User: The target is a response regulator from Paraburkholderia: METRILIADNDEKSLDGLNTLLTDLGYVVTVARTLDEALDLAARGAPHVAIVALSLAQDEPAAIVRQLRAAGGERAPLLIALAGWGESRHRDEALAAGFDVHLVRPVGLDQLMFILSMTGQ

The starting nanobody, numbered sequentially along its chain, is: DVQLVESGGGLVQAGGSLRLSCAASGFTSSLNDMYWGRQAPGKGREWVSGISKDGDLIAYASSVKGRFTISRDNAKNTLYLQMNNLKPEDTALYYCAKLLGYNPHSFYWGQGTQVTVSS

The two are predicted to dock like this:
């Protein structure tokens, strides 16, 4: 069973970079550019990991977490908050809202390996 | 020879606390992503917490967030799990783990330490 990853980001360079990297590593990647797309894809695809740009949260990251966990059913994905460099001060808020991990763009391979290790077992 | 030896488990009443230790040998734990997992009777193994090799990323399963704290003592090459406000559903065999090579799904697991929480 291949690991399924949802990337929700409205920054095209970030989205393309993560999509290419994770696809090259052999993961099944689904991309969304809006929150509504992300929620629909999460409900239909049951991803193991959801990487969600905080810019899509419109300052309500707890609402995104609740919606993503509800869409995922019994086995909610690992939820990663993705911030731009100027958004790094929101780390504590994202983790308090229920994201499992907070990352700042650009995302490194070592950080992805840590995250992906938590998906299967 | 890689070894992971867990200790600190035991019987505790609900609401109580335990601190688990994982003594690592044969490798430098601070240079490795390290994890805690657990397996309850009749269930599969599930992730509890992880700490990245450079220490800048820490993650918890939603079921333990706010109650458990992962930490590492580099001088002792030891990983810890502080478990507070324990619940009967936390009853499980607790394992520490390190990632093997470049495969994010291949782990070396310790033998485990039993935690039993009575109601």
């Amino acid at each position: 069973m291949e690991t399924r990853i949802l990337i929700a980001d409205n920054d095209e360079k970030s989205l393309d970079g993560l999509n290419t990297l994770l696809t090259d590593l052999g993961y099944v990647v689904t991309v969304a550019r809006t929150l509504d797309e992300a929620l629909d894809l999460a409900a239909r695809g049951a991803p193991h990991v959801a990487i969600v740009a905080l810019s899509l949260a419109q300052d309500e990251p707890a609402a995104i977490v609740r919606q993503l966990r509800a869409a995922g059913g019994e086995r909610a994905p690992l939820l990663i908050a993705l911030a731009g460099w100027g958004e790094s001060r929101h780390r504590d808020e994202a983790l308090a809202a229920g994201f499992d991990v907070h990352l700042v763009r650009p995302v490194g391979l070592d950080q992805l390996m840590f995250i992906l290790s938590m998906t299967g077992q | 020879d890689v070894q992971l030896v867990e200790s600190g488990g035991g019987l505790v009443q609900a609401g109580g606390s335990l601190r688990l230790s994982c003594a690592a040998s044969g490798f430098t734990s601070s240079l490795n992503d390290m994890y805690w997992g657990r397996q309850a009777p009749g269930k599969g193994r599930e992730w509890v917490s992880g700490i990245s090799k450079d220490g800048d990323l820490i993650a918890y399963a939603s079921s333990v967030k706010g109650r458990f704290t992962i930490s590492r003592d580099n001088a002792k090459n030891t990983l810890y799990l502080q478990m507070n406000n324990l619940k009967p559903e936390d009853t499980a065999l607790y394992y520490c783990a390190k990632l093997l090579g470049y495969n994010p799904h291949s782990f070396y697991w310790g033998q485990g330490t039993q935690v039993t929480v009575s109601s």

Expert: All structures and outcomes here are computed predictions, so real binding may differ.

User: Binder Tyr102, in CDR3, grazes target Met113. Does Tyr102Trp improve binding?

Expert: No, predicted binding is neither better nor worse. Tryptophan packs against Met113, but binder Lys65 loses its hydrogen bond to the target's Phe99 backbone. The parent sequence stays, since only improvements carry forward.

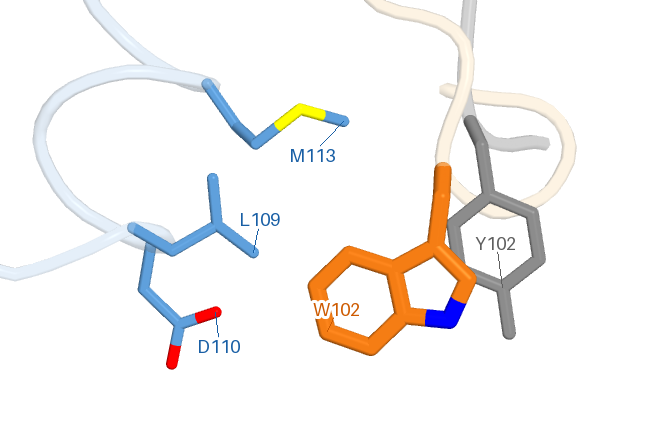
Tyr102Trp (old side chain gray, new orange) beside target Leu109, Asp110 and Met113 (blue). Each close-up shows one of several predicted models, with close polar atoms joined by dashes; a bond that most other predictions lack is treated as absent in the text.

User: Binder Asp33 in CDR1 and Ser52 in CDR2 both touch target Phe114. Does combining Asp33Pro, Ser52Leu and Tyr102Trp reduce binding?

Expert: No, predicted binding holds. Pro33 and Leu52 keep that contact, Leu52 adds target Asp110 and Gln111, and Trp102 meets target Leu109 and Met113. The Lys65 hydrogen bond again disappears, perhaps offsetting the extra packing.

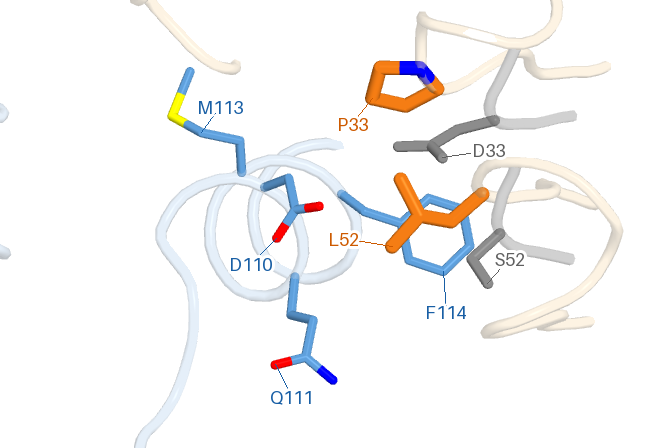
Ser52Leu and Asp33Pro beside target Asp110, Gln111 and Phe114.

User: Which way does Asp33Pro alone shift affinity?

Expert: Neither way; predicted affinity is about unchanged. Proline only brushes target Phe114, whose backbone loses a hydrogen bond from binder Tyr35.

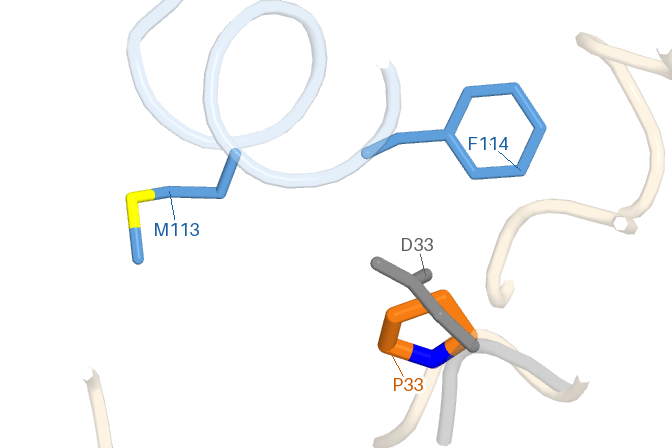
Asp33Pro with target Met113 and Phe114.

User: Binder Pro104, in CDR3, rests against target Met113, Leu116 and Ser117, and its backbone hydrogen-bonds to that serine. Where does Pro104Trp stand relative to the parent sequence?

Expert: Behind it in predicted binding, with no reliable placement on the target. Tryptophan may be too bulky here, and it lacks proline's backbone restraint.

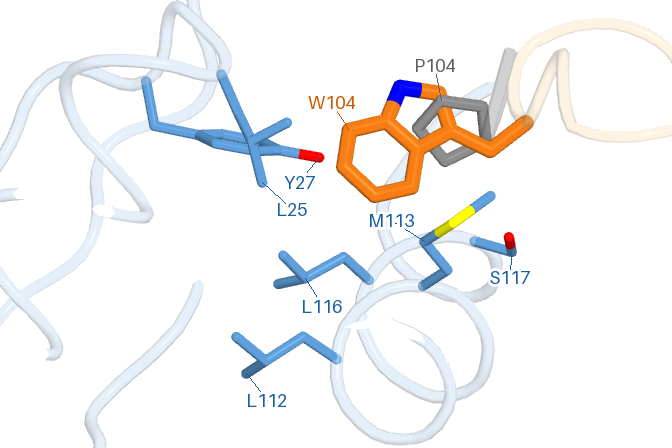
Pro104Trp near target Tyr27, Met113, Leu116 and Ser117.

User: Binder Leu57, in CDR2, contacts target Leu103, Gln111 and Phe114. Is Leu57Ile an improvement?

Expert: No, a predicted regression, and the binding arrangement becomes uncertain. Isoleucine is similarly hydrophobic but branches nearer the backbone, so shape probably matters.

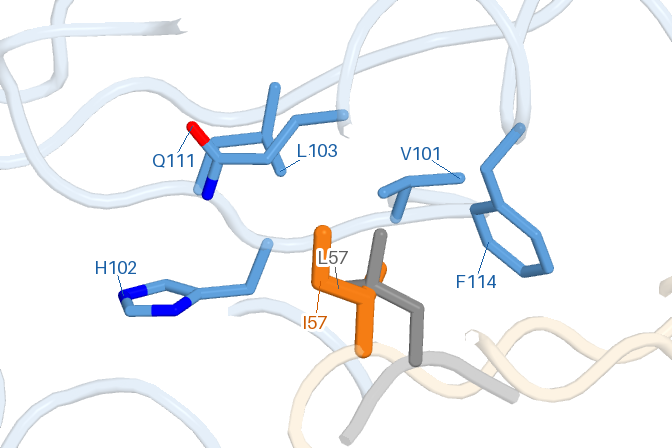
Leu57Ile beside target Leu103, Gln111 and Phe114.

User: Binder Leu99, in CDR3, lightly touches target Met113 and Ser117. Does Leu99Tyr reduce binding?

Expert: Yes, predicted binding falls sharply, and no dependable complex emerges. Such light contacts don't explain the drop; tyrosine may disturb the loop itself.

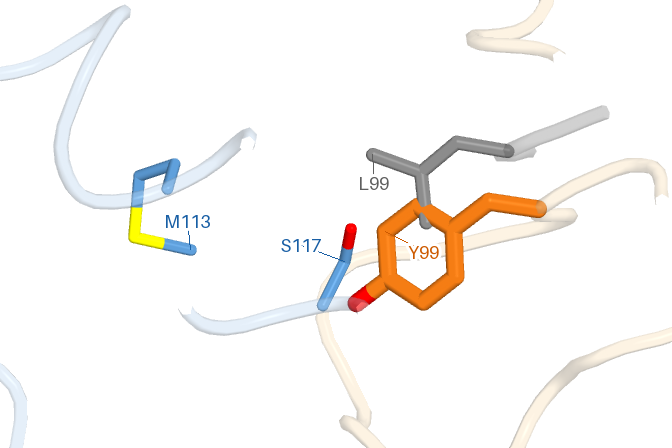
Leu99Tyr with target Met113 and Ser117.

User: Binder Phe107, also in CDR3, lies against target Ser117. Predict how Phe107Glu shifts affinity.

Expert: Steeply downward in the prediction, with no clear docking position. Glutamate probably puts a charge where nonpolar packing is needed.

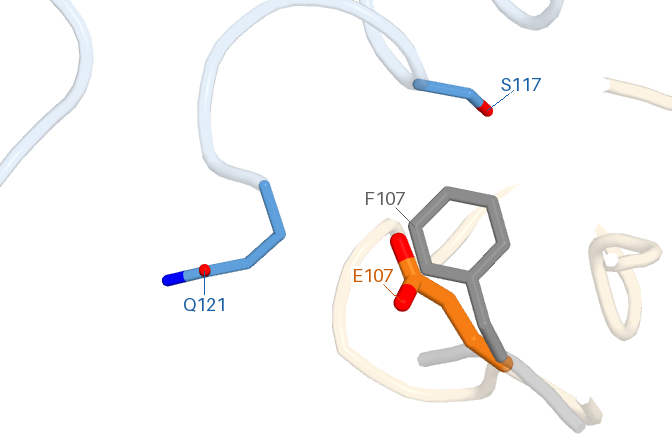
Phe107Glu overlaid on the parent's pose, with target Ser117 and Gln121.

User: Binder Ala59, in CDR2, touches target Phe114 and Met118. Where does a variant with Ala59Phe, Tyr102Trp and Phe107Leu stand?

Expert: Ahead in predicted binding, so it becomes the parent sequence. Phe59 keeps alanine's contacts and adds target Leu78, Asp100 and Val101, while Trp102 and Leu107 only skim the target. Filling that largely hydrophobic patch plausibly helps, though this variant cannot separate the mutations.

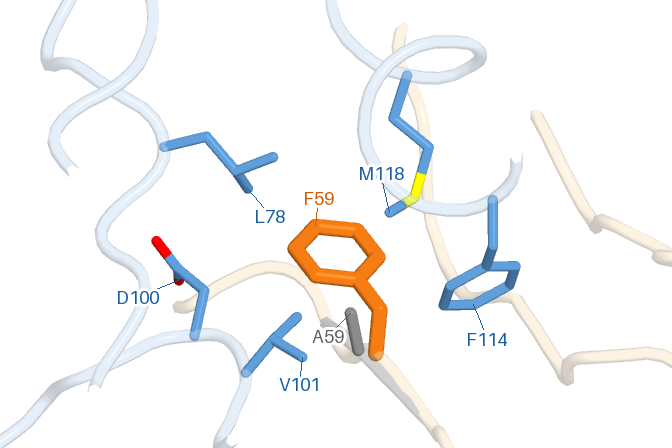
Ala59Phe among target Leu78, Asp100, Val101, Phe114 and Met118.

User: In the binder's CDR2, Gly50 grazes target Phe114, which Ser52 and Phe59 also contact. Do Gly50Tyr, Ser52Gly and Phe59Ile together improve binding?

Expert: No, a large predicted regression, without a trustworthy pose. Tyrosine may crowd the interface while isoleucine loses the ring's reach, but neither is tested alone.

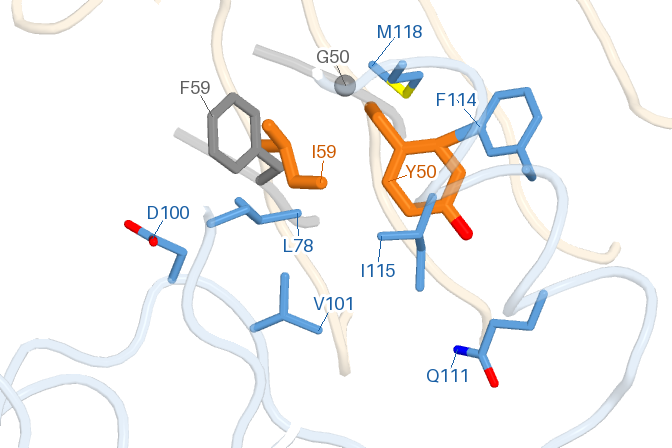
Phe59Ile and Gly50Tyr near target Leu78, Phe114 and Met118.

User: Does Pro104Met, replacing the binder's proline against target Met113, Leu116 and Ser117, reduce binding?

Expert: Yes, modelled binding drops greatly, and the complex is poorly defined. Even a flexible hydrophobic chain fails to substitute, suggesting that proline's compact ring matters.

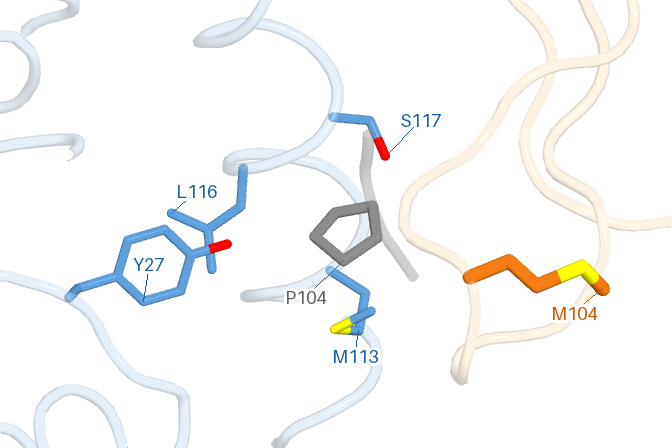
Pro104Met overlaid on the parent's pose, with target Met113, Leu116 and Ser117.

User: Binder Asp33 still touches target Phe114. Which way does Asp33Pro shift affinity in this parent sequence?

Expert: Upward; predicted affinity rises, and the mutation is kept. Proline now sits against Phe114, while binder Ser52 loses its packing there. A nonpolar ring may suit the aromatic neighbor, but its earlier neutral result suggests that the benefit depends on the surrounding residues.

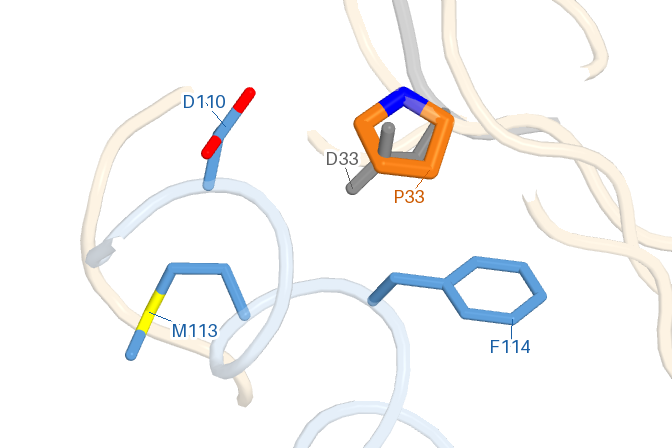
Asp33Pro beside target Asp110, Met113 and Phe114.

User: Binder Pro104 still meets target Met113, Leu116 and Ser117. Where does Pro104Ala stand?

Expert: Far behind the parent sequence in predicted binding. Alanine keeps Met113 and Leu116 but loses Ser117, and binder Phe59 loses target Val101 and Phe114. With small and large replacements all faring poorly, proline probably holds CDR3 in shape.

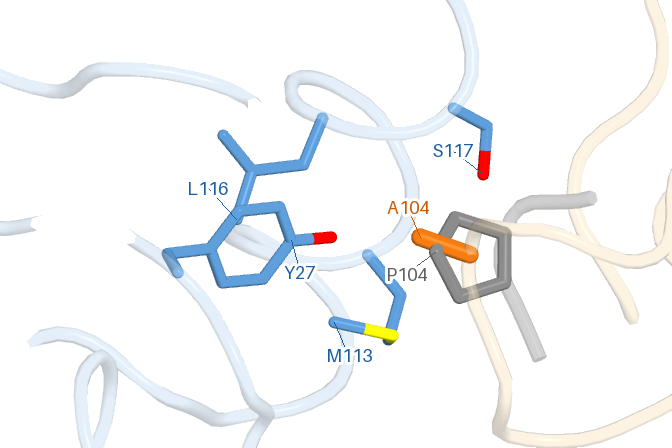
Pro104Ala with target Tyr27, Met113, Leu116 and Ser117.

User: Binder Pro33, Gly50 and Phe59 all border target Phe114. Is combining Pro33Trp, Gly50Trp and Phe59Lys an improvement?

Expert: No, a severe predicted regression, with no convincing placement. The tryptophans may overcrowd Phe114, and lysine brings charge to a mostly nonpolar patch; any of them could be responsible.

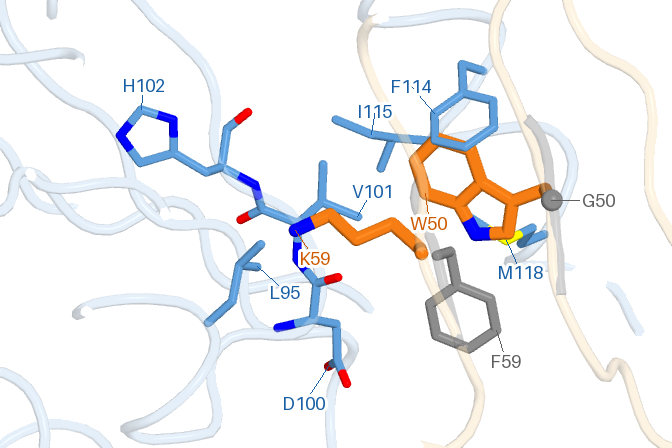
Phe59Lys and Gly50Trp overlaid on the parent's pose, near target Asp100, Phe114 and Met118.

User: Binder Leu107 only brushes target Ser117. Does Leu107Gly reduce binding?

Expert: Yes, predicted binding falls steeply, and the pose is uncertain. That faint contact cannot explain it. Since glutamate also fares badly here, hydrophobic bulk may support the loop.

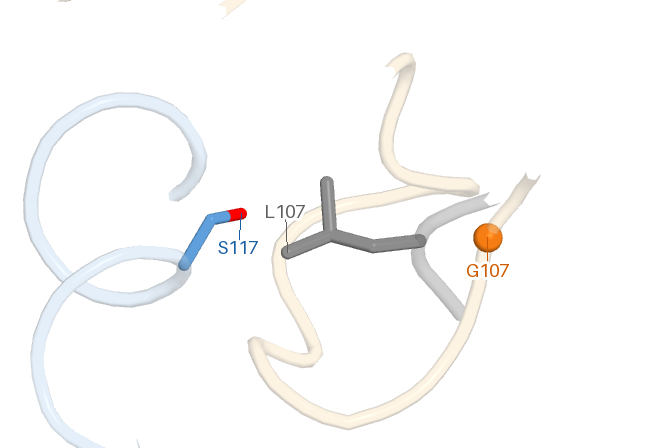
Leu107Gly overlaid on the parent's pose, beside target Ser117.

User: Binder Phe59 spans target Leu78, Asp100, Val101, Phe114 and Met118. Predict the direction for the reversion Phe59Ala.

Expert: Downward; expected affinity drops a long way. Alanine retains only Met118. This isolates position 59 and supports the ring's reach as a source of the earlier gain.

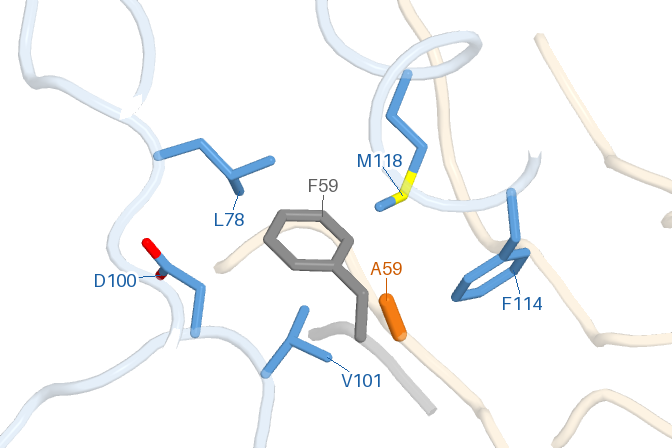
Phe59Ala among target Leu78, Asp100, Val101, Phe114 and Met118.

User: Binder Ser52 now scarcely reaches target Phe114. Where does Ser52Leu stand?

Expert: Ahead in predicted binding, and it joins the parent sequence. Leucine covers target Asp110, Gln111 and Phe114, while binder Lys53 gains packing against target Asp110 and binder Leu57 against target Val101. The fuller fit apparently outweighs binder Asp56 approaching the like-charged Asp110.

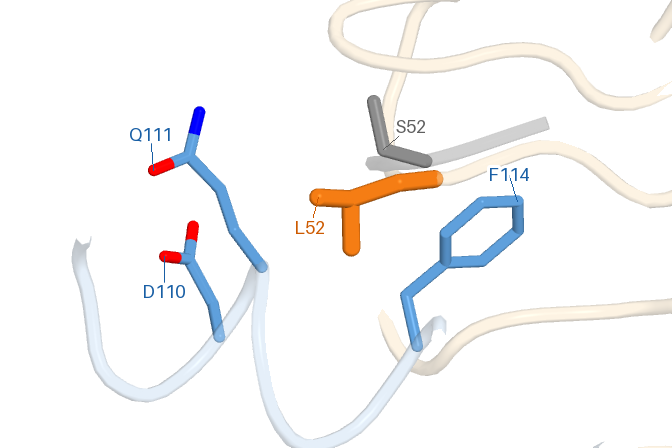
Ser52Leu beside target Asp110, Gln111 and Phe114.

User: Binder Leu52 and Leu57 share target Gln111 and Phe114, and Pro104 contacts target Met113 and Leu116. Do Leu52Phe, Leu57Thr and Pro104Leu together improve binding?

Expert: No, a large predicted regression, leaving no credible complex. Earlier variants make losing Leu57 or Pro104 a plausible cause, so the effect of Phe52 remains unknown.

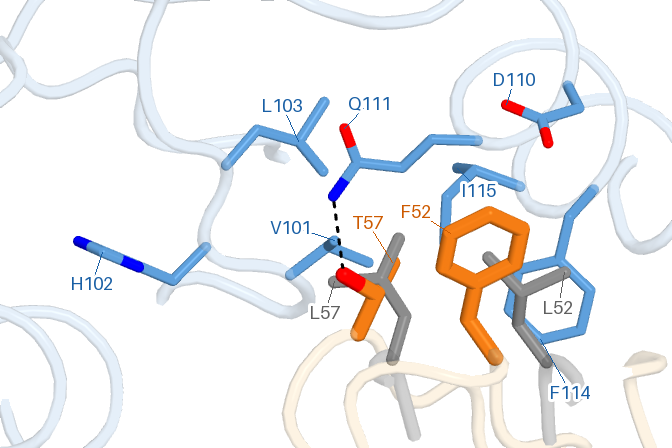
Leu57Thr and Leu52Phe near target Val101, Leu103, Gln111 and Phe114.

User: Binder Pro33 and Leu52 touch target Phe114, and Lys53 forms a salt bridge with target Asp110. Does combining Pro33Ile, Leu52Ser and Lys53Pro reduce binding?

Expert: Yes, predicted binding weakens. Ile33 contacts target Met113 and Phe114, but Ser52 only grazes Phe114 and Pro53 makes no consistent contact. Losing the leucine packing and the salt bridge probably costs more than isoleucine adds.

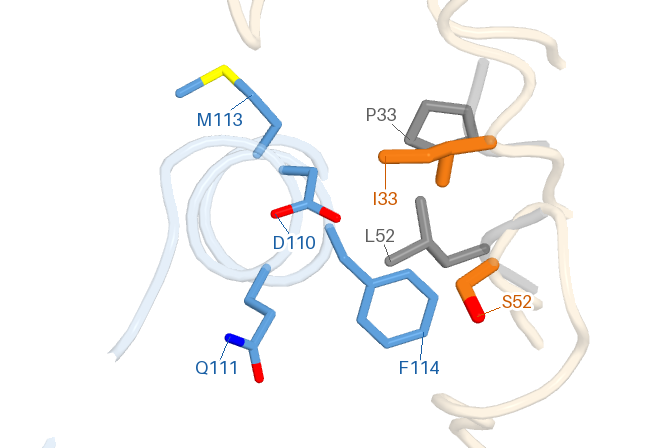
Pro33Ile and Leu52Ser with target Asp110, Gln111, Met113 and Phe114.

User: Which design is best overall?

Expert: The one carrying Asp33Pro, Ser52Leu, Ala59Phe, Tyr102Trp and Phe107Leu. Its interface is confidently modelled, and its predicted binding is far better than the starting nanobody's.

Its sequence is: DVQLVESGGGLVQAGGSLRLSCAASGFTSSLNPMYWGRQAPGKGREWVSGILKDGDLIFYASSVKGRFTISRDNAKNTLYLQMNNLKPEDTALYYCAKLLGWNPHSLYWGQGTQVTVSS

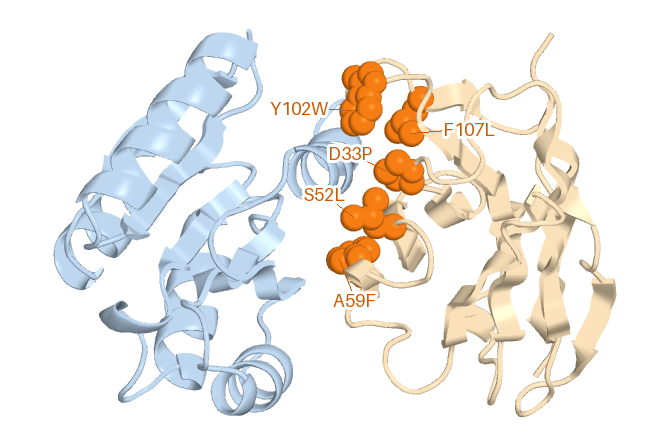
The final complex, with the target pale blue, the binder pale orange and the mutated side chains as orange spheres.

User: What does this target want from a binder?

Expert: The predictions favor close, largely nonpolar packing around the target's helical Phe114 and Met118. On the binder, that means phenylalanine at 59, leucines at 52 and 57, and proline at 33, with the gains at 33 and 52 appearing only once Phe59, Trp102 and Leu107 are all present. In CDR3, they favor Pro104 against target Met113 and Leu116, and a hydrophobic side chain at 107 beside target Ser117. Trp102 shows no benefit alone.

Binder Tyr35 and Trp47 hydrogen-bond to the target backbone at Phe114 and Met118 respectively, and binder Lys53 pairs with target Asp110, though none is tested alone.

The predictions disfavor replacing binder Pro104 or Leu57, shrinking Phe59, or placing tyrosine at 99 or glutamate or glycine at 107. Large aromatics at 50 also look risky, although they appear only alongside other mutations.